A nanobody aimed at this site, on a DUF4019 domain-containing protein from Gammaproteobacteria, has to cover a largely greasy surface spread over helices, strands and loops, with only scattered polar groups. Burying such a surface is favorable, but it takes side chains that match its shape. All the structures and binding effects described here are computed, and none has been measured.

The target sequence is: MKKLFLILTLCVSSAVWANGDSGSGAAKEWLNIVDAGNYIESWKKADSFFKSQLTESKWDAALKGVRAPLGKVISRSELSSKAHSSLPGAPDGEYLVIQYQTEFSNKKTSIETLTLSKSSGQWLPVGYFIK

The starting nanobody is: QVQLVESGGGSVQPGESLRLSCQASGRGFFIIEMAWYRQAPGKQRELVARITSGGSTEYGDSAWGRFTISRDNTRNTVYLQMTSLNVEDTAVYYCNGEVLSLGLIPTLRDYWGRGTQVTVSS

Folding the sequences together gives this model.
Amino acid sequence: MKKLFLILTLCVSSAVWANGDSGSGAAKEWLNIVDAGNYIESWKKADSFFKSQLTESKWDAALKGVRAPLGKVISRSELSSKAHSSLPGAPDGEYLVIQYQTEFSNKKTSIETLTLSKSSGQWLPVGYFIK
Amino acid sequence: QVQLVESGGGSVQPGESLRLSCQASGRGFFIIEMAWYRQAPGKQRELVARITSGGSTEYGDSAWGRFTISRDNTRNTVYLQMTSLNVEDTAVYYCNGEVLSLGLIPTLRDYWGRGTQVTVSS
Repeated sequence: MKKLFLILTLCVSSAVWANGDSGSGAAKEWLNIVDAGNYIESWKKADSFFKSQLTESKWDAALKGVRAPLGKVISRSELSSKAHSSLPGAPDGEYLVIQYQTEFSNKKTSIETLTLSKSSGQWLPVGYFIK
Repeated sequence: QVQLVESGGGSVQPGESLRLSCQASGRGFFIIEMAWYRQAPGKQRELVARITSGGSTEYGDSAWGRFTISRDNTRNTVYLQMTSLNVEDTAVYYCNGEVLSLGLIPTLRDYWGRGTQVTVSS
């Protein structure tokens, strides 16, 4: 007899990915592909909505034009990570917009912006640009 | 916003040459492809020449052997060198661009210039 409850649980949460944290890992992995000049692969690893808007070859041409003149990455620091449920030009859903302060060998100060979508169940890119 | 502006049109005599220019202006864009189209009075608009960002070209039948498209990516400008002009080349010539606007969500759009008149008459 006796009522000892067990309650317990450790809430270990496994749970839930914090949007910023899991998205930041996916972003770093994808940016490594771009930094290596593997632009076709960066398209293949993007979200299906992105692929429906742009062909592989058009993306490759664009990133060659944008990244090759900048040279290699010297440093990159995350500035912000912001969740959105709606972005102009895309279906409503779960998005993460991450900005980086980045130095390239040919440009000392740049801001990279990467947009991720979780519509597939994983954070995958749907947009990338540099200022 | 991207804006395409043509220049270099005018009146010439048969056998003469003209060079058309089209410059793209704006911010945050990459030009995938540029083309020249023309529309003569009473006719439908037709392709004259097309050039990709990598330099691959395609010519319409009307331009065969006489016209050359070229591109200066540093100035975002496309050119049409027209030689051996004849009266059938009289038309409004339009610049067209397939432009990728980079941003949070990239957008691919076609842009058109307002056109430039080419008149070939004796």

Numbering runs sequentially along each chain, without antibody conventions. Initially, Phe30 and Ile32 of the binder's CDR1 loop rest on a target helix, while CDR3 reaches from that helix to the strands. Each variant is compared with the parent sequence, meaning the best design so far.

The first variant combines E98D and L104F in CDR3. Glu98 forms a salt bridge with the target's Lys58, while Leu104 lies against Val97 and makes a backbone hydrogen bond to Thr115. The variant is predicted to bind worse and is dropped. No reliable bound arrangement emerges, so whether the shorter acid or the bulkier ring is responsible stays unknown.

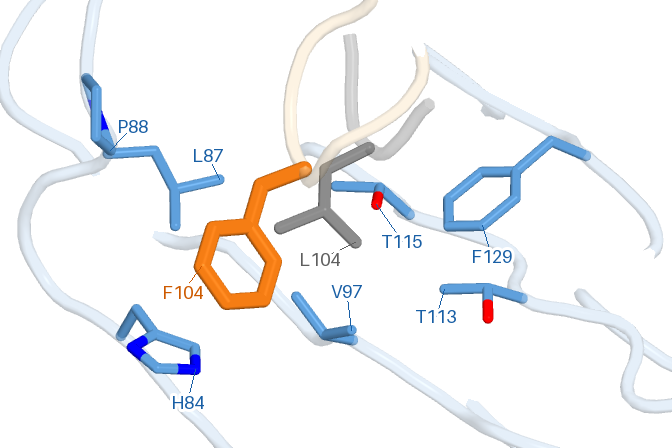
L104F near the target's Leu87, Val97 and Thr115, with the old side chain gray, the new one orange and target residues blue. In every panel, a dashed line is a polar contact in that particular model; only those that persist from model to model count as bonds in the text.

Next come L102R and T107Q, also in CDR3. Leu102 only grazes the target's Trp59, Val66, Tyr128 and Phe129, and Thr107 has no lasting partner. The modelled interface improves, and both changes enter the parent sequence. Arg102 lies against Phe129, a plausible match because arginine's flat, charged end suits aromatic rings, while Gln107 brushes Gly89. Other binder contacts shift too, with Phe30 reaching Val66 and Pro106 reaching Gly127, so neither change can take sole credit.

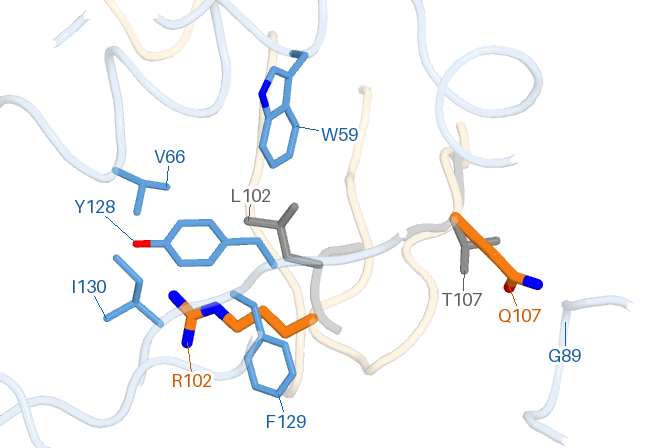
L102R and T107Q with the target's Trp59, Val66, Gly89, Tyr128 and Phe129.

L104Q replaces the leucine beside the target's Val97 with a polar residue. This is expected to hurt, and leucine stays. Gln104 keeps the backbone bond and touches Leu87, Val97 and Thr115. Its wider reach probably fails to repay the cost of taking an amide out of water and into greasy surroundings.

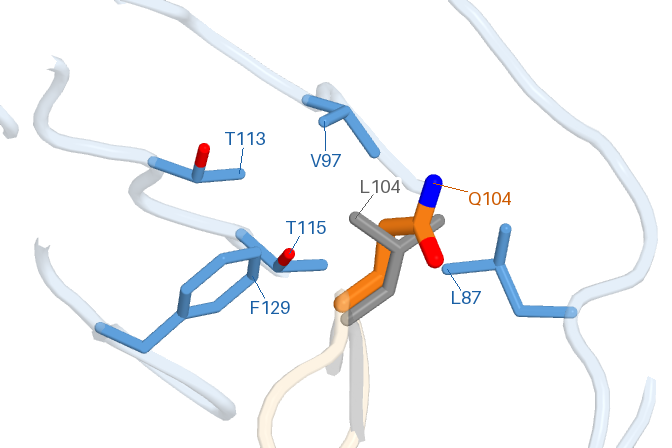
L104Q among the target's Leu87, Val97 and Thr115.

The following variant carries G28V, L104P and I105V. Gly28 in CDR1 has no stable contact, Leu104 still meets the target's Val97 and Thr115, and Ile105 touches Leu87, Ala90 and Val126. The result is a large predicted gain, and all three changes are kept. Pro104 moves onto Leu87 and preserves the backbone bond, Val105 retains Leu87 and Ala90, and Val28 stays off the target. The binder's Phe29 also settles against Val66 and Phe129. Proline may stiffen CDR3 in a useful shape, although this variant cannot separate the contributions.

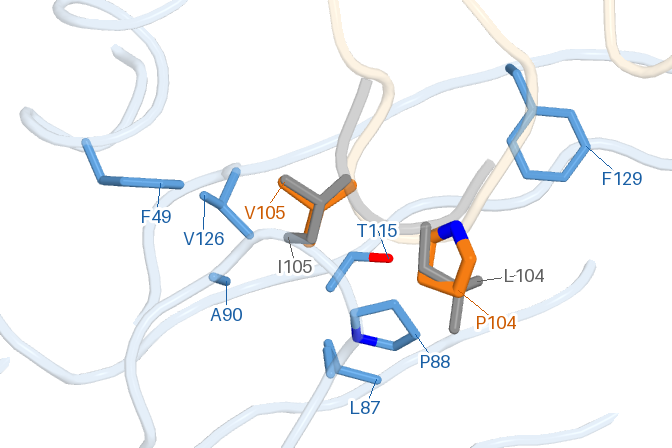
I105V and L104P with the target's Leu87, Ala90, Thr115 and Val126.

F29W enlarges the CDR1 ring that now touches the target's Val66 and Phe129. It is predicted to strengthen binding and joins the parent sequence. Trp29 keeps those partners, adds Trp59 and Tyr128, and hydrogen-bonds to the backbone of Ile130. Tryptophan probably suits this aromatic patch because it offers both a broader face and a ring NH, a donor that phenylalanine lacks.

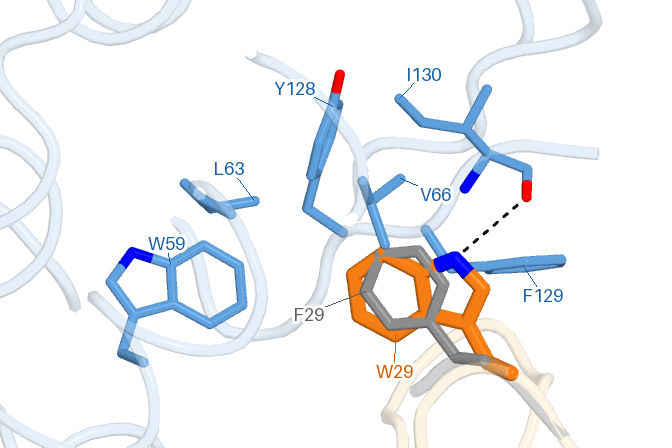
F29W beside the target's Trp59, Val66, Tyr128, Phe129 and Ile130.

R102S, V105L and L108V then alter CDR3 together. Arg102 rests on the target's Phe129, Val105 on Leu87 and Ala90, and Leu108 on Leu54. The modelled interface deteriorates, so none is retained. Ser102 and Val108 keep their positions' partners, while Leu105 trades Ala90 for Val126. The binder's Gln107 gains a hydrogen bond to Gln53, but Phe30, Leu100 and Pro104 each lose packing, which suggests that the loops sit less snugly overall.

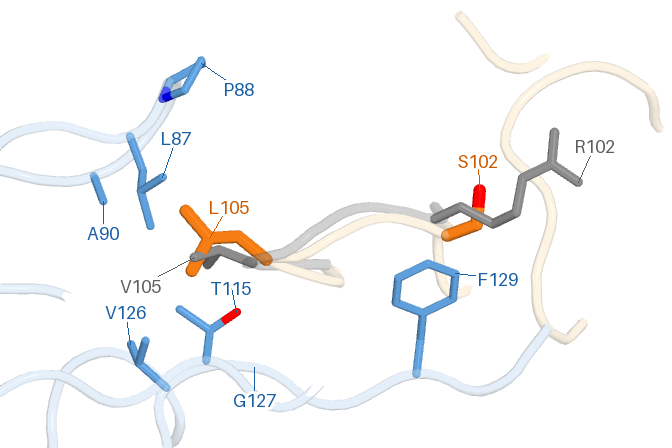
V105L and R102S with the target's Leu87, Ala90, Val126 and Phe129.

L108V on its own shortens the side chain that meets the target's Leu54. A predicted loss follows, leaving the parent sequence unchanged. Val108 only skims Gln53 and Leu54, apparently lacking leucine's reach.

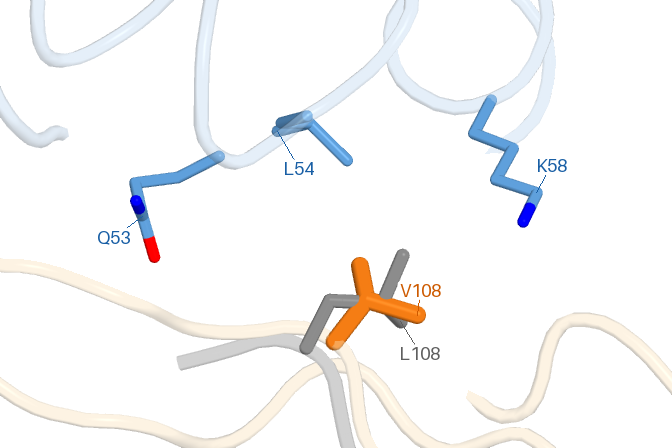
L108V near the target's Gln53, Leu54 and Lys58.

Another variant pairs V105I with L108F, enlarging the residue on the target's Leu87 and Ala90 and the one on Leu54. It is predicted to bind worse and is set aside. Ile105 adds Thr115 and Val126, and Phe108 adds Lys58, but the binder's Glu98 loses its packing against Lys58 and Phe30 leaves Ala61. The extra bulk may displace neighbors, so touching more of the target need not mean fitting it better.

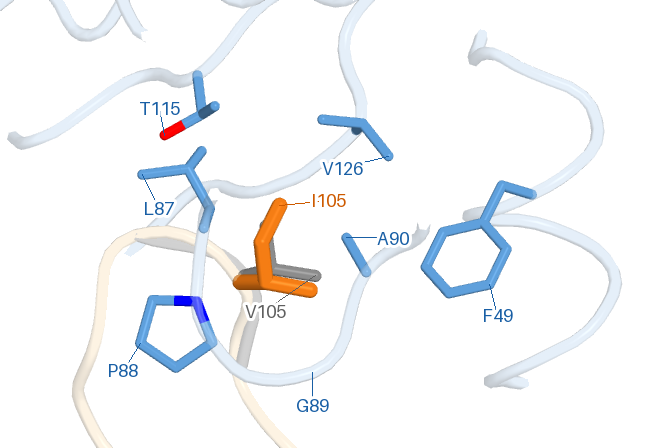
V105I with the target's Leu87, Ala90, Thr115 and Val126.

I32Q and S53D bring in polar groups facing the target helix. Ile32 leans on the target's Lys58, and Ser53 in CDR2 lightly touches Ala61. The pair is predicted to weaken binding and is not kept. Gln32 stays against Lys58 and hydrogen-bonds to its backbone, Asp53 finds no stable partner, and the binder's Phe30 loses Gly65. The new bond may merely replace one made with water, though either change could be responsible.

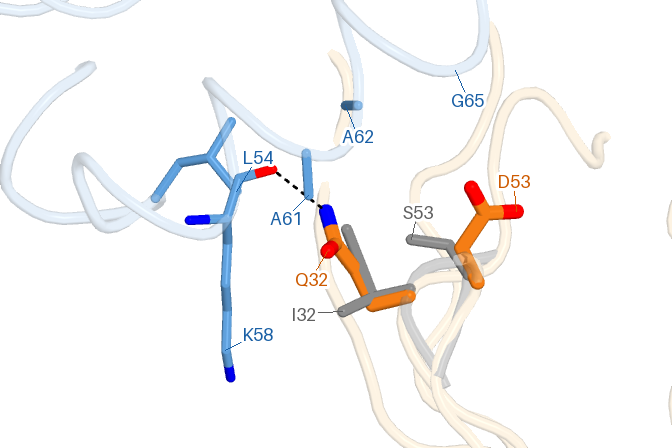
I32Q and S53D near the target's Lys58, Ala61 and Gly65.

L100T puts a small polar residue in CDR3 where Leu100 presses against the target's Leu54. The predicted loss is large, and leucine remains. Thr100 hardly reaches Leu54, the binder's Trp29 loses its hydrogen bond to Ile130, and Glu98 loses packing on Lys58. Leu100 therefore seems to brace the wider interface as well as burying its own patch.

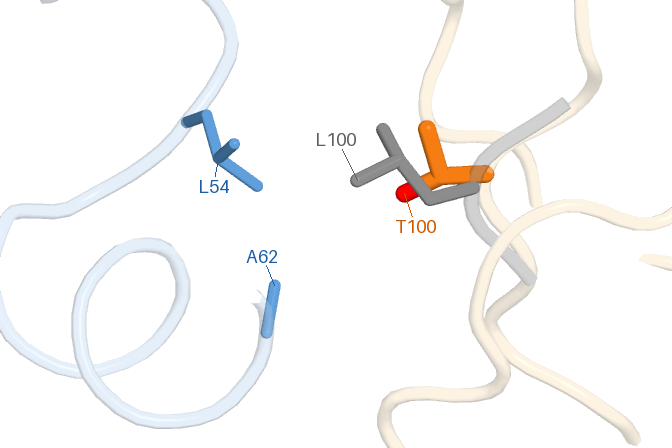
L100T with the target's Leu54 and Ala62.

L108I swaps the leucine on the target's Leu54 for its isomer. This is expected to hurt and is discarded. Ile108 still meets Leu54, so the contacts offer no explanation, though branching closer to the backbone may fit this position less well.

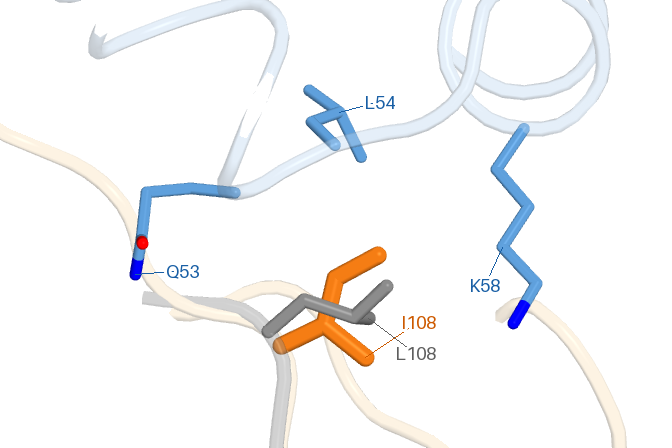
L108I beside the target's Gln53, Leu54 and Lys58.

V105I returns alongside Q107I. In the parent sequence, Val105 touches the target's Leu87 and Ala90, and Gln107 now rests on Gly89. Predicted binding is essentially unchanged, and the parent sequence stands. Ile105 exchanges Ala90 for Val126, Ile107 grazes Pro88 and Gly89, and the binder's Pro106 picks up Tyr128. These positions may be tolerant, or the two effects may cancel.

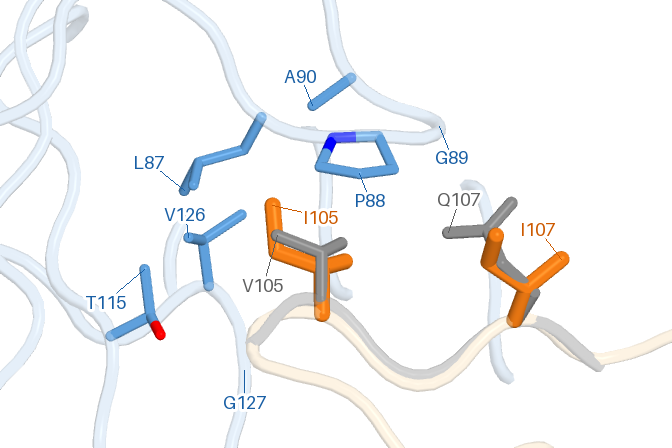
V105I and Q107I with the target's Leu87, Pro88, Gly89, Ala90 and Val126.

P104L restores the original leucine where Pro104 contacts the target's Leu87 and bonds to Thr115. The modelled interface deteriorates, so proline stays. Leu104 returns to Val97 with the backbone bond intact. This isolates a contribution from proline, probably through loop shape or its fit against Leu87.

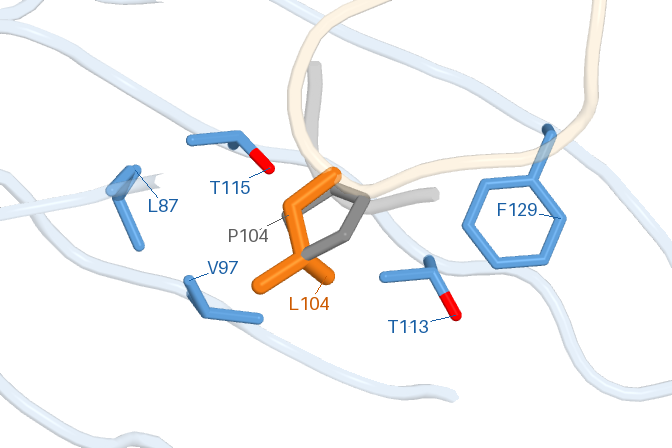
P104L among the target's Leu87, Val97 and Thr115.

F30T and L108G trim both loops. Phe30 spans the target's Ala61, Ala62, Gly65 and Val66, while Leu108 covers Leu54. The combination is predicted to weaken binding and is not carried forward. Thr30 keeps only Val66, and Gly108 has no lasting contact. The binder's Ser53 and Asn73 gain hydrogen bonds to the helix backbone, but these apparently cannot make up for the lost nonpolar cover.

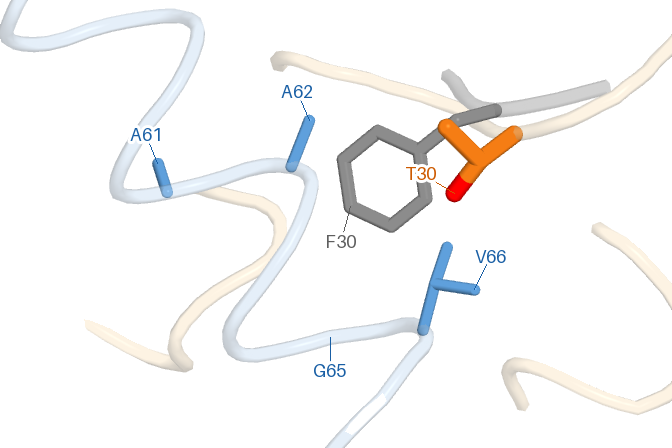
F30T against the target's Ala61, Ala62, Gly65 and Val66.

W29V exchanges the tryptophan that lies against the target's Trp59, Val66, Tyr128 and Phe129 and bonds to Ile130. This variant is predicted to bind far worse and is dropped. Val29 just brushes Val66 and Phe129, and its side chain cannot hydrogen-bond. The order of tryptophan, then phenylalanine, then valine suggests that this patch rewards a broad aromatic surface.

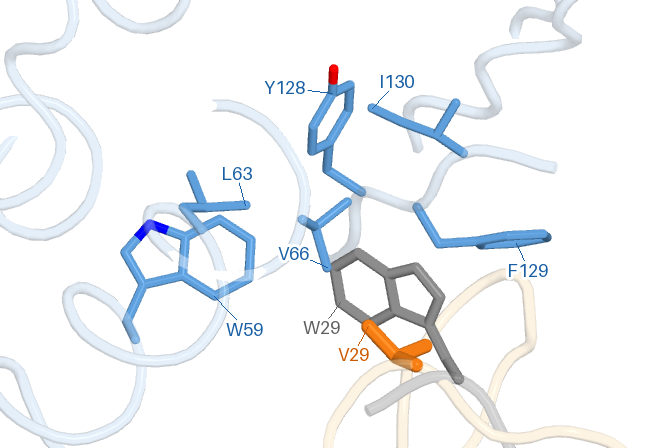
W29V with the target's Trp59, Val66, Tyr128, Phe129 and Ile130.

The best design overall carries G28V, F29W, L102R, L104P, I105V and T107Q. It is predicted to bind far better than the starting nanobody, and its interface is modelled with confidence.

Its sequence is: QVQLVESGGGSVQPGESLRLSCQASGRVWFIIEMAWYRQAPGKQRELVARITSGGSTEYGDSAWGRFTISRDNTRNTVYLQMTSLNVEDTAVYYCNGEVLSRGPVPQLRDYWGRGTQVTVSS

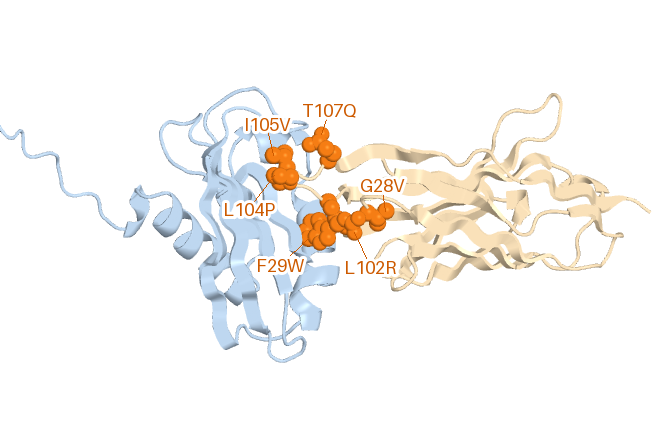
The final complex, with the target pale blue, the binder pale orange and side chains that differ from the start as orange spheres.

Against this target, the predictions most clearly favor tryptophan at binder position 29, covering the target's aromatic patch and bonding to Ile130, and leucine at 100, resting on Leu54. They also favor leucine at 108, where even isoleucine fares worse, and proline at 104, beside Leu87 with a backbone bond to Thr115. Evidence is less direct for the binder's Phe30 along the helix, Ile32 and Glu98 at Lys58, Arg102 on Phe129 and a compact nonpolar residue at 105, because these were only changed in combination. The predictions argue against shrinking the side chains at 29, 100 and 108, placing glutamine at 104, or giving up well-fitted nonpolar packing for extra hydrogen bonds.